Researcher: The target is the ribonuclease P protein component from Rhodospirillales: MGAALPHLKRRAEFLRAARSGLKSVTPGLILQARRRHGRERFAFEGDSARVGFTVSKKVGNAVIRNRARRRLRAAAEQILADHALAGHDYVIIGRAATPERPFGKLLEDLTKSLKRLKLYKEGDSAPGESS

The starting binder is a nanobody, numbered sequentially along its chain: ELQLVESGGGLVQAGGSLTVSCAASGRFAGIDEMAWSRQAPGKERELVAGIFSDGGTAYADTVKGRFTISRDNAKNTLYLQMNSLKPEDTAMYYCAAELEYPTNPYSPFDYWGQGTQVTVSG

Folding the sequences together gives this model.
């Protein structure tokens, strides 16, 4: 039942992740994340996890940045579809290595970041939801 | 440990009204936010209403104008008054709470109740 996650679309959502967020730095990406609170829980459908991508101009020209973004999106689709926590926003930030880093290493970077931050859903969706 | 126990669910005719309650008990540092969620068979759990530490409230568009969330701090009880009920409101209704210092980052809320069933017949 894996579905594509909704994407962050507004600058304020990215800024909140950057300011309040847990952060993990790896060679191929930076992961920022936060649990949503208060009224923001009601601004979107349900409690689904959401994902956003940022690739700055320092990474390269438009072609290079688009490649980095596509690679980060592909990694997120493989990992976050089944392992993202409900009620959380995830922002994945491209780095200089992102466009050319072996894709398997990008997957490892993302998985390691999620586990380091304790934001990796391990199996069943809700061991604590019933109590 | 915070415990949340819902009650007041039942069978009601379309167009009718029902209030569900959630009693909070046990040892806890302080509740920052409480909410009602619901889950119909075969569907994802969805947020219905929330009440925040500043006393403000928020509602899903599907229930706005029909449902009212409220809280009695003296009794540590959360309420959801549901009016103009529709068959689509049929679901298990869950109380949820987030503490001032969140203790469960793996869930949208720190604590959840067991749920109370609301069935709206048409």
């Amino acid at each position: 039942m894996g579905a594509a996650l909704p994407h962050l679309k507004r600058r304020a959502e990215f800024l909140r992740a950057a300011r309040s967020g847990l952060k993990s730095v790896t060679p191929g990406l930076i992961l920022q994340a936060r649990r949503r609170h208060g009224r923001e829980r009601f601004a979107f459908e349900g409690d689904s996890a959401r994902v956003g991508f940022t690739v700055s101009k320092k990474v390269g020209n438009a072609v290079i940045r688009n490649r980095a973004r596509r690679r980060l999106r592909a990694a997120a689709e493989q990992i976050l579809a089944d392992h993202a926590l409900a009620g959380h926003d995830y922002v994945i930030i491209g780095r200089a290595a992102t466009p050319e880093r072996p894709f398997g290493k990008l997957l490892e970077d993302l998985t390691k970041s999620l586990k380091r931050l304790k934001l990796y859903k391990e199996g069943d969706s809700a061991p604590g939801e019933s109590s | 440990e915070l415990q949340l126990v819902e009650s007041g669910g039942g069978l009601v005719q379309a167009g009718g009204s029902l209030t569900v309650s959630c009693a909070a008990s046990g040892r806890f540092a302080g509740i920052d936010e409480m909410a009602w969620s619901r889950q119909a068979p075969g569907k994802e759990r969805e947020l219905v209403a929330g009440i925040f530490s500043d006393g403000g409230t928020a509602y899903a568009d599907t229930v706005k104008g029909r449902f009212t969330i409220s809280r009695d701090n003296a009794k540590n009880t959360l309420y959801l008054q549901m009016n103009s009920l529709k068959p689509e409101d049929t679901a298990m209704y869950y109380c949820a709470a987030e503490l001032e210092y969140p203790t469960n980052p793996y869930s949208p809320f720190d604590y959840w109740g067991q749920g109370t069933q609301v069935t709206v017949s048409g």

Modeller: All structures and binding outcomes here are computed predictions, not laboratory measurements.

Researcher: Does serine in place of Asp54, with threonine in place of Phe109, reduce the binder's affinity?

Modeller: Yes, predicted affinity falls sharply. Asp54 in CDR2 forms a salt bridge with target Arg39, and Phe109 in CDR3 rests against target Arg41. The variant cannot be placed reliably, perhaps because it gives up both a complementary charge and a broad packing surface.

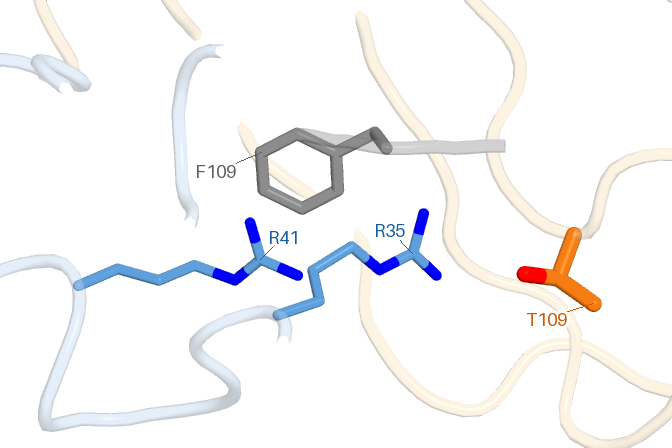
Threonine (orange) in place of Phe109 (gray), overlaid on the starting pose beside target Arg35 and Arg41 (blue). These views use one predicted model apiece and draw its polar contacts as dashes; the text follows the consensus of the predictions, so the two can differ.

Researcher: What is the impact of tryptophan in place of Tyr59 and threonine in place of Ser107?

Modeller: Predicted binding strength decreases. Tyr59 in CDR2 only grazes target Phe42, while Ser107 in CDR3 makes a backbone hydrogen bond to target Arg35. Both replacements add bulk, but without a dependable bound structure the cause is unclear.

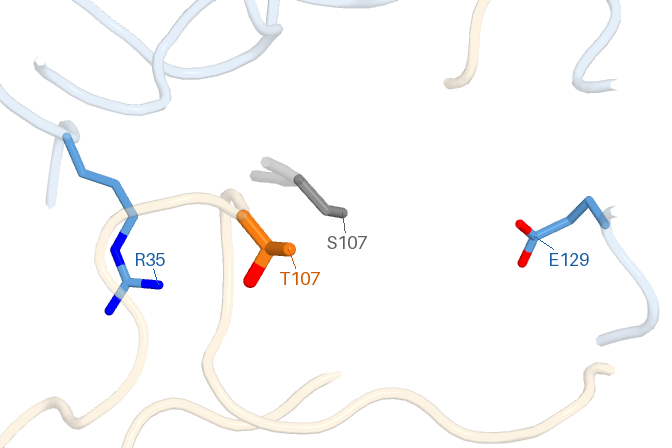
Threonine in place of Ser107, with target Arg35 and Glu129.

Researcher: Does threonine in place of Ser107, with isoleucine in place of Phe109, leave binding unchanged?

Modeller: No, modelled binding drops steeply, and the contacts with target Arg35 and Arg41 become uncertain. Isoleucine is hydrophobic but lacks a flat ring to lay against arginine. That may matter, though the threonine could also contribute.

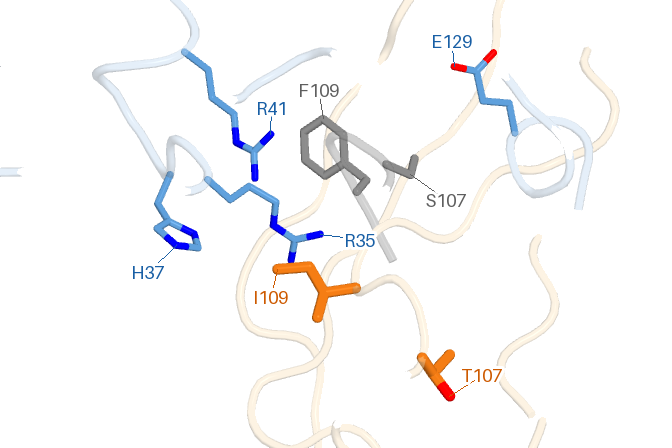
Threonine in place of Ser107 and isoleucine in place of Phe109, overlaid on the starting pose near target Arg35 and Arg41.

Researcher: Is a variant with valine in place of Tyr59 and glutamate in place of Phe109 likely to gain or lose affinity?

Modeller: It is predicted to lose a great deal, and no convincing complex emerges. Valine alters a marginal contact with target Phe42. Glutamate could in principle pair with target Arg41, but in this combination charge seems no substitute for aromatic packing.

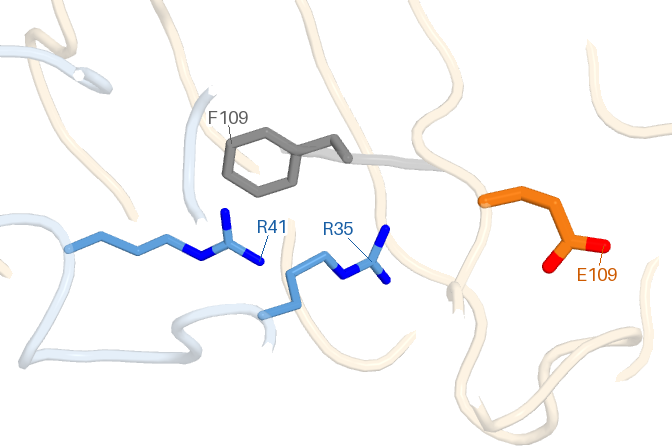
Glutamate in place of Phe109, overlaid on the starting pose near target Arg35 and Arg41.

Researcher: Do threonine in place of Glu98 and glutamine in place of Phe109 reduce affinity?

Modeller: Yes, the computed loss is large. Glu98 in CDR3 forms salt bridges with target Arg35 and Arg41 and a hydrogen bond with His37. The new arrangement is unresolved, but threonine cannot supply that charge, nor glutamine the ring against Arg41.

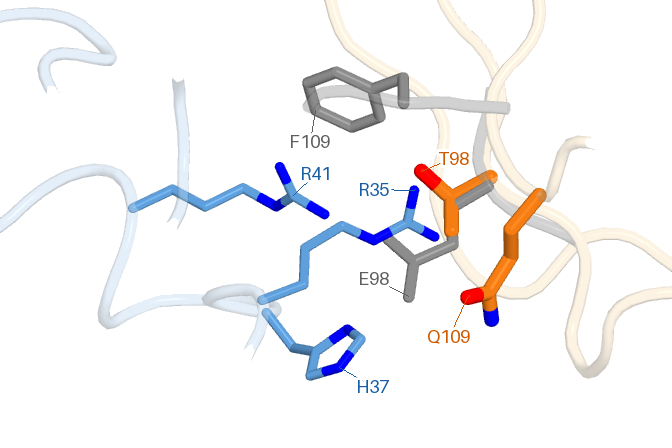
Threonine in place of Glu98 and glutamine in place of Phe109, overlaid on the starting pose near target Arg35, His37 and Arg41.

Researcher: How do histidine in place of Tyr106 and glutamine in place of Pro108 affect binding strength?

Modeller: It is predicted to increase, so this variant replaces the starting design as the baseline. In CDR3, His106 keeps tyrosine's contact with target Lys118 but loses Leu85. Gln108 retains the backbone hydrogen bond to target Arg41 and the packing against Ala86 and Gly87, and adds a backbone bond to Arg35.

The binder's framework also engages: Glu44 pairs with target Lys121, while Arg45 and Tyr94 meet target Pro127. Removing proline may let the loop settle better, though neither substitution is tested alone.

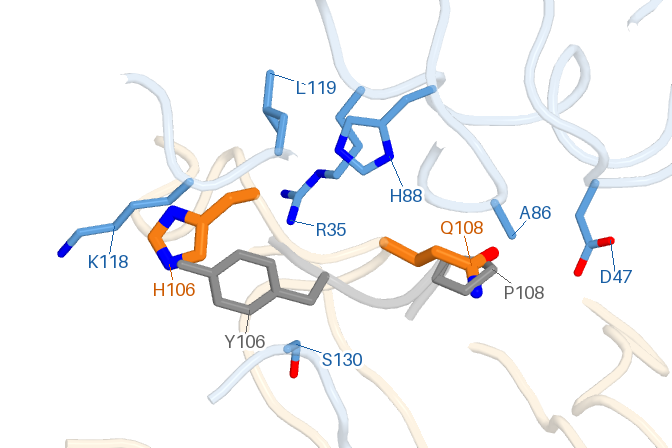
Glutamine in place of Pro108 and histidine in place of Tyr106, with target Arg35, Asp47, Ala86 and Lys118.

Researcher: Do tyrosine in place of Gly50 and aspartate in place of Glu98 leave binding unchanged?

Modeller: No, predicted binding falls far below the baseline, with no trustworthy placement. Gly50 in CDR2 just brushes target Phe42, and a ring may not fit there. Aspartate keeps the negative charge but may be too short to reach target Arg35 and Arg41.

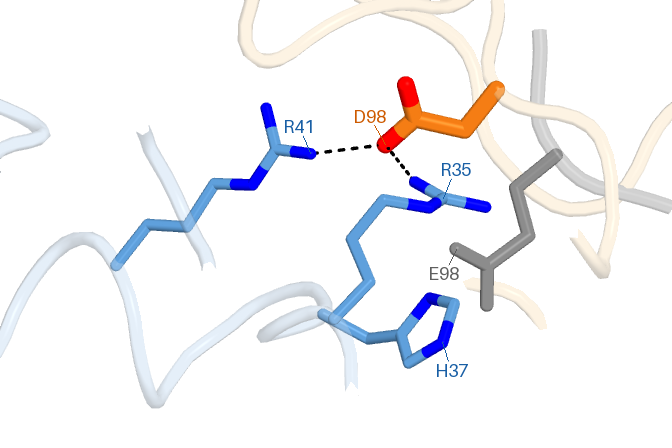
Aspartate in place of Glu98, with target Arg35, His37 and Arg41.

Researcher: Is valine in place of Ala58 likely to gain or lose affinity?

Modeller: A large loss is expected. Ala58 in CDR2 sits against target Phe42. Valine branches right beside the backbone and might crowd that contact, although the variant's binding geometry is too uncertain to confirm it.

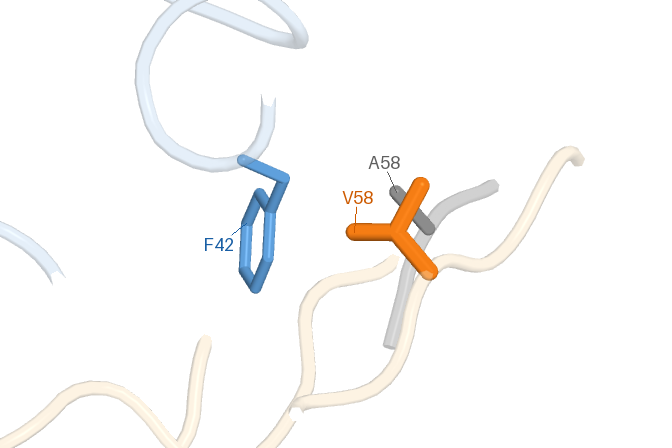
Valine in place of Ala58, with target Phe42.

Researcher: Do alanine in place of Gly56 and tyrosine in place of Pro105 reduce affinity?

Modeller: No, predicted affinity stays about level, and the baseline stands. Either residue at CDR2 position 56 only skims target Arg39. In CDR3, tyrosine preserves proline's packing against target Leu22 and its backbone hydrogen bond to His88, which may explain the tolerance. Binder Ser107 loses contact with target Ser130 at little apparent cost.

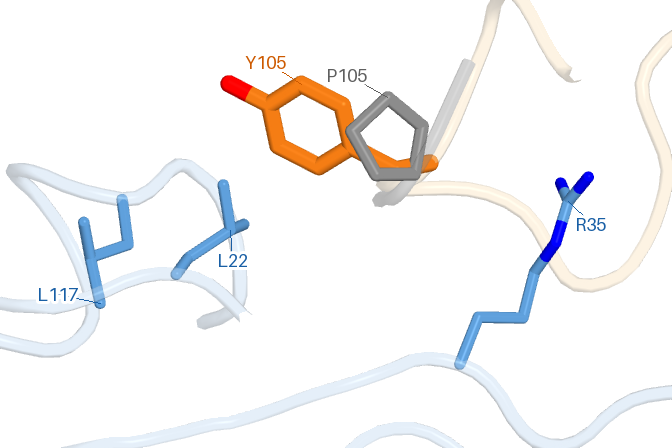
Tyrosine in place of Pro105, with target Leu22, Arg35 and Leu117.

Researcher: What does leucine in place of Glu33 do to binding strength?

Modeller: Modelled strength increases, and Leu33 joins the baseline. This CDR1 glutamate forms a salt bridge with target Arg41 and a hydrogen bond to the Gly38 backbone. Leucine trades those for packing against target Phe42, suggesting that covering the ring is worth more here.

Binder Glu98 switches its hydrogen bond from target His37 to Gly38, and binder Pro102 and Ser107 gain contacts with target Arg35. Some packing against target Pro127 and Ser130 is lost.

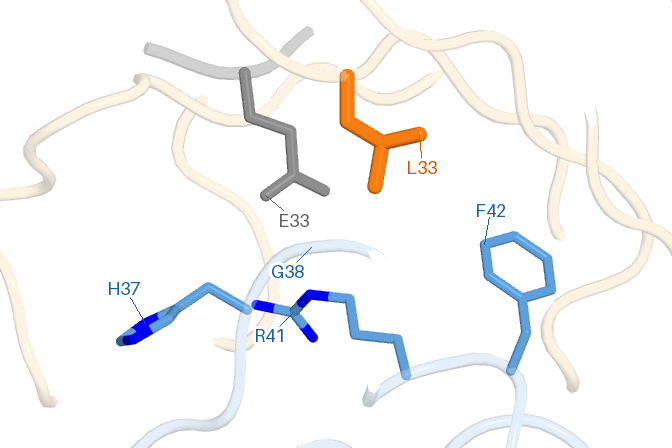
Leucine in place of Glu33, with target Gly38, Arg41 and Phe42.

Researcher: Is binding unchanged with glutamate in place of Phe52 and leucine in place of Glu98?

Modeller: No, computed binding goes down sharply, leaving no well-defined complex. Phe52 in CDR2 lies across target Gly38, Arg39 and Phe42, while Glu98 pairs with target Arg35 and Arg41. Putting charge at a packing site and a hydrocarbon between arginines plausibly mismatches both places.

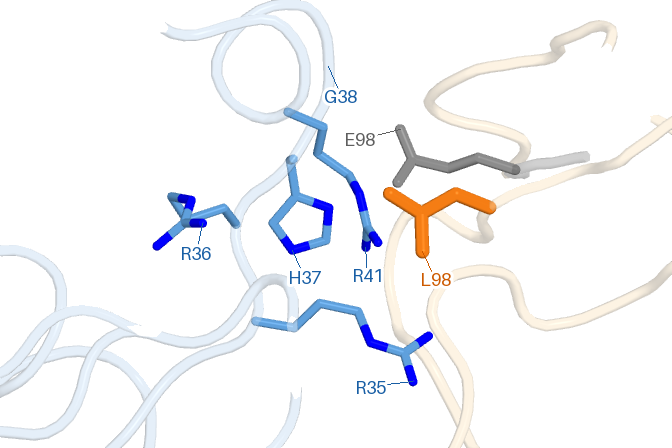
Leucine in place of Glu98, with target Arg35, His37, Gly38 and Arg41.

Researcher: Should asparagine in place of Asp32, with lysine in place of Ala58, gain or lose affinity?

Modeller: A gain is predicted, and both enter the baseline. In CDR1, Asp32 hardly reaches target Gly38, whereas asparagine touches and hydrogen-bonds to target His37. Lys58 keeps alanine's contact with target Phe42 and extends to Arg39. Its flexible, unbranched chain may fit where valine's does not, despite the nearby positive charge.

Binder Glu98 regains its bond to target His37 but loses its Arg35 salt bridge, and binder Ser107 loses a hydrogen bond to that arginine.

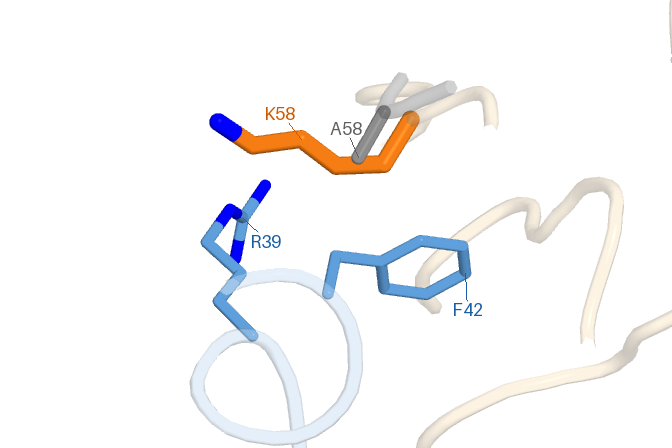
Lysine in place of Ala58, with target Arg39 and Phe42.

Researcher: Do asparagine in place of Phe52 and valine in place of Phe109 reduce affinity?

Modeller: Yes, greatly, according to the prediction. One ring covers target Gly38, Arg39 and Phe42, and the other meets Arg41. Smaller side chains probably leave these surfaces underpacked, though no reliable structure shows it.

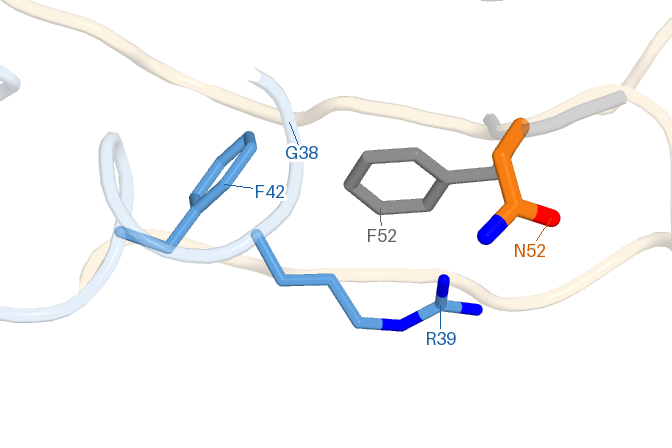
Asparagine in place of Phe52, overlaid on the baseline pose near target Gly38, Arg39 and Phe42.

Researcher: What is the effect of tyrosine in place of Phe52 and proline in place of Asn104?

Modeller: Predicted strength decreases steeply, and the binder's position becomes uncertain. Tyrosine adds a hydroxyl to the ring beside target Phe42. Proline restricts the CDR3 backbone and removes its amide hydrogen, which could disrupt the backbone bond from Asn104 to target Arg35.

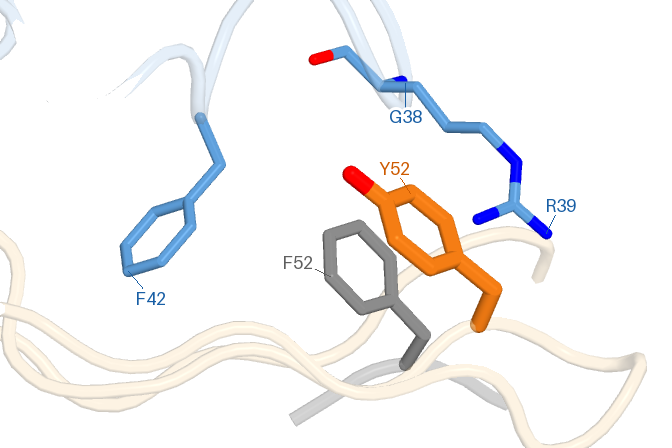
Tyrosine in place of Phe52, with target Gly38, Arg39 and Phe42.

Researcher: Does tyrosine in place of Phe52, now with threonine in place of Tyr111, leave binding unchanged?

Modeller: No, modelled binding is much weaker. Tyr52 still meets target Arg39 and Phe42 and bonds to the Arg41 backbone, but leaves Gly38. In CDR3, Thr111 loses tyrosine's faint contact with target Ser131.

Binder Asn32 also loses its bond to target His37, and framework Leu47 loses its packing against target Arg41 and backbone bond with Gly46. The hydroxyl may shift the interface, though Thr111 could share responsibility.

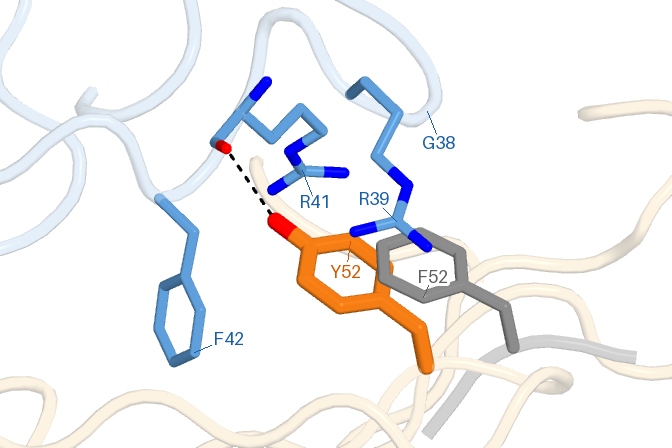
Tyrosine in place of Phe52, with target Gly38, Arg39, Arg41 and Phe42.

Researcher: Is affinity likely to rise or fall with aspartate in place of Asn32 and lysine in place of Ser107?

Modeller: Likely neither; predicted affinity roughly holds, and the baseline stays. Asp32 gives up the bond to target His37, perhaps offset by binder Glu98 recovering its salt bridge with target Arg35. Lys107 keeps serine's backbone bond to that arginine, a contact that needs no side-chain atoms from the binder.

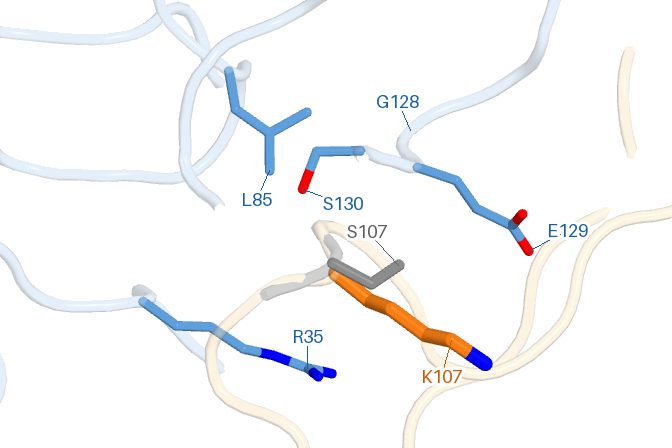
Lysine in place of Ser107, with target Arg35, Leu85 and Glu129.

Researcher: Do alanine in place of Lys58 and serine in place of Gln108 reduce affinity?

Modeller: Yes, computed affinity declines. Alanine still touches target Phe42 but no longer Arg39. Serine keeps the backbone bond to target Arg41 but loses glutamine's hydrogen bond to Asp47 and packing against Ala86 and Gly87. Binder Leu47 also parts from target Gly46. Shorter reach at either position could explain the decline.

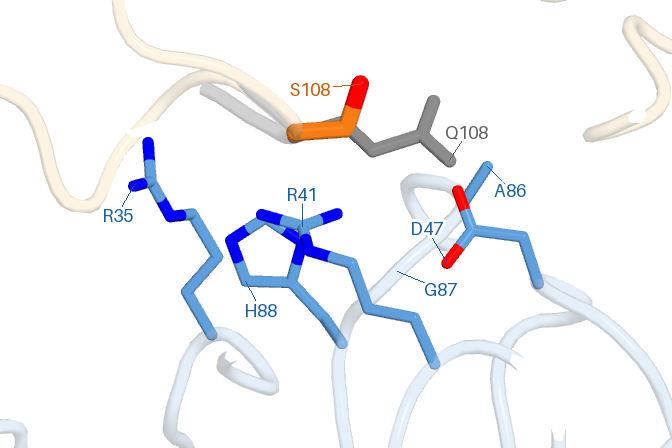
Serine in place of Gln108, with target Arg41, Asp47, Ala86 and Gly87.

Researcher: Which design is best overall?

Modeller: The baseline carrying Asn32, Leu33, Lys58, His106 and Gln108 has a confidently modelled interface and is predicted to bind far better than the start: ELQLVESGGGLVQAGGSLTVSCAASGRFAGINLMAWSRQAPGKERELVAGIFSDGGTKYADTVKGRFTISRDNAKNTLYLQMNSLKPEDTAMYYCAAELEYPTNPHSQFDYWGQGTQVTVSG

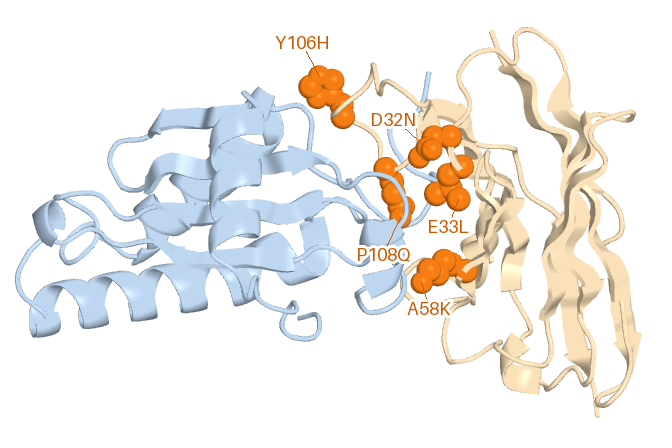
The final complex, with the target pale blue, the binder pale orange and substituted side chains as orange spheres.

Researcher: What does this target want from a binder?

Modeller: The predictions favor nonpolar packing around target Phe42, from binder Leu33, Leu47, Phe52 and the long chain of Lys58. Leu33 is the only gain traced to a single substitution. For the target's Arg35, Arg39 and Arg41, they favor keeping the binder's acidic Asp110, Asp54 and Glu98, respectively, with the Phe109 ring against Arg41. CDR3 backbone bonds to target Arg35, Arg41 and His88 complete the site, along with a polar side chain at binder position 108 long enough to reach target Asp47. Binder positions 32, 56 and 105 appear more forgiving.

The predictions argue against valine at binder position 58. They also discourage threonine at 107 and replacing Phe52, Glu98 or Phe109, even with similar residues, although that evidence comes entirely from paired substitutions.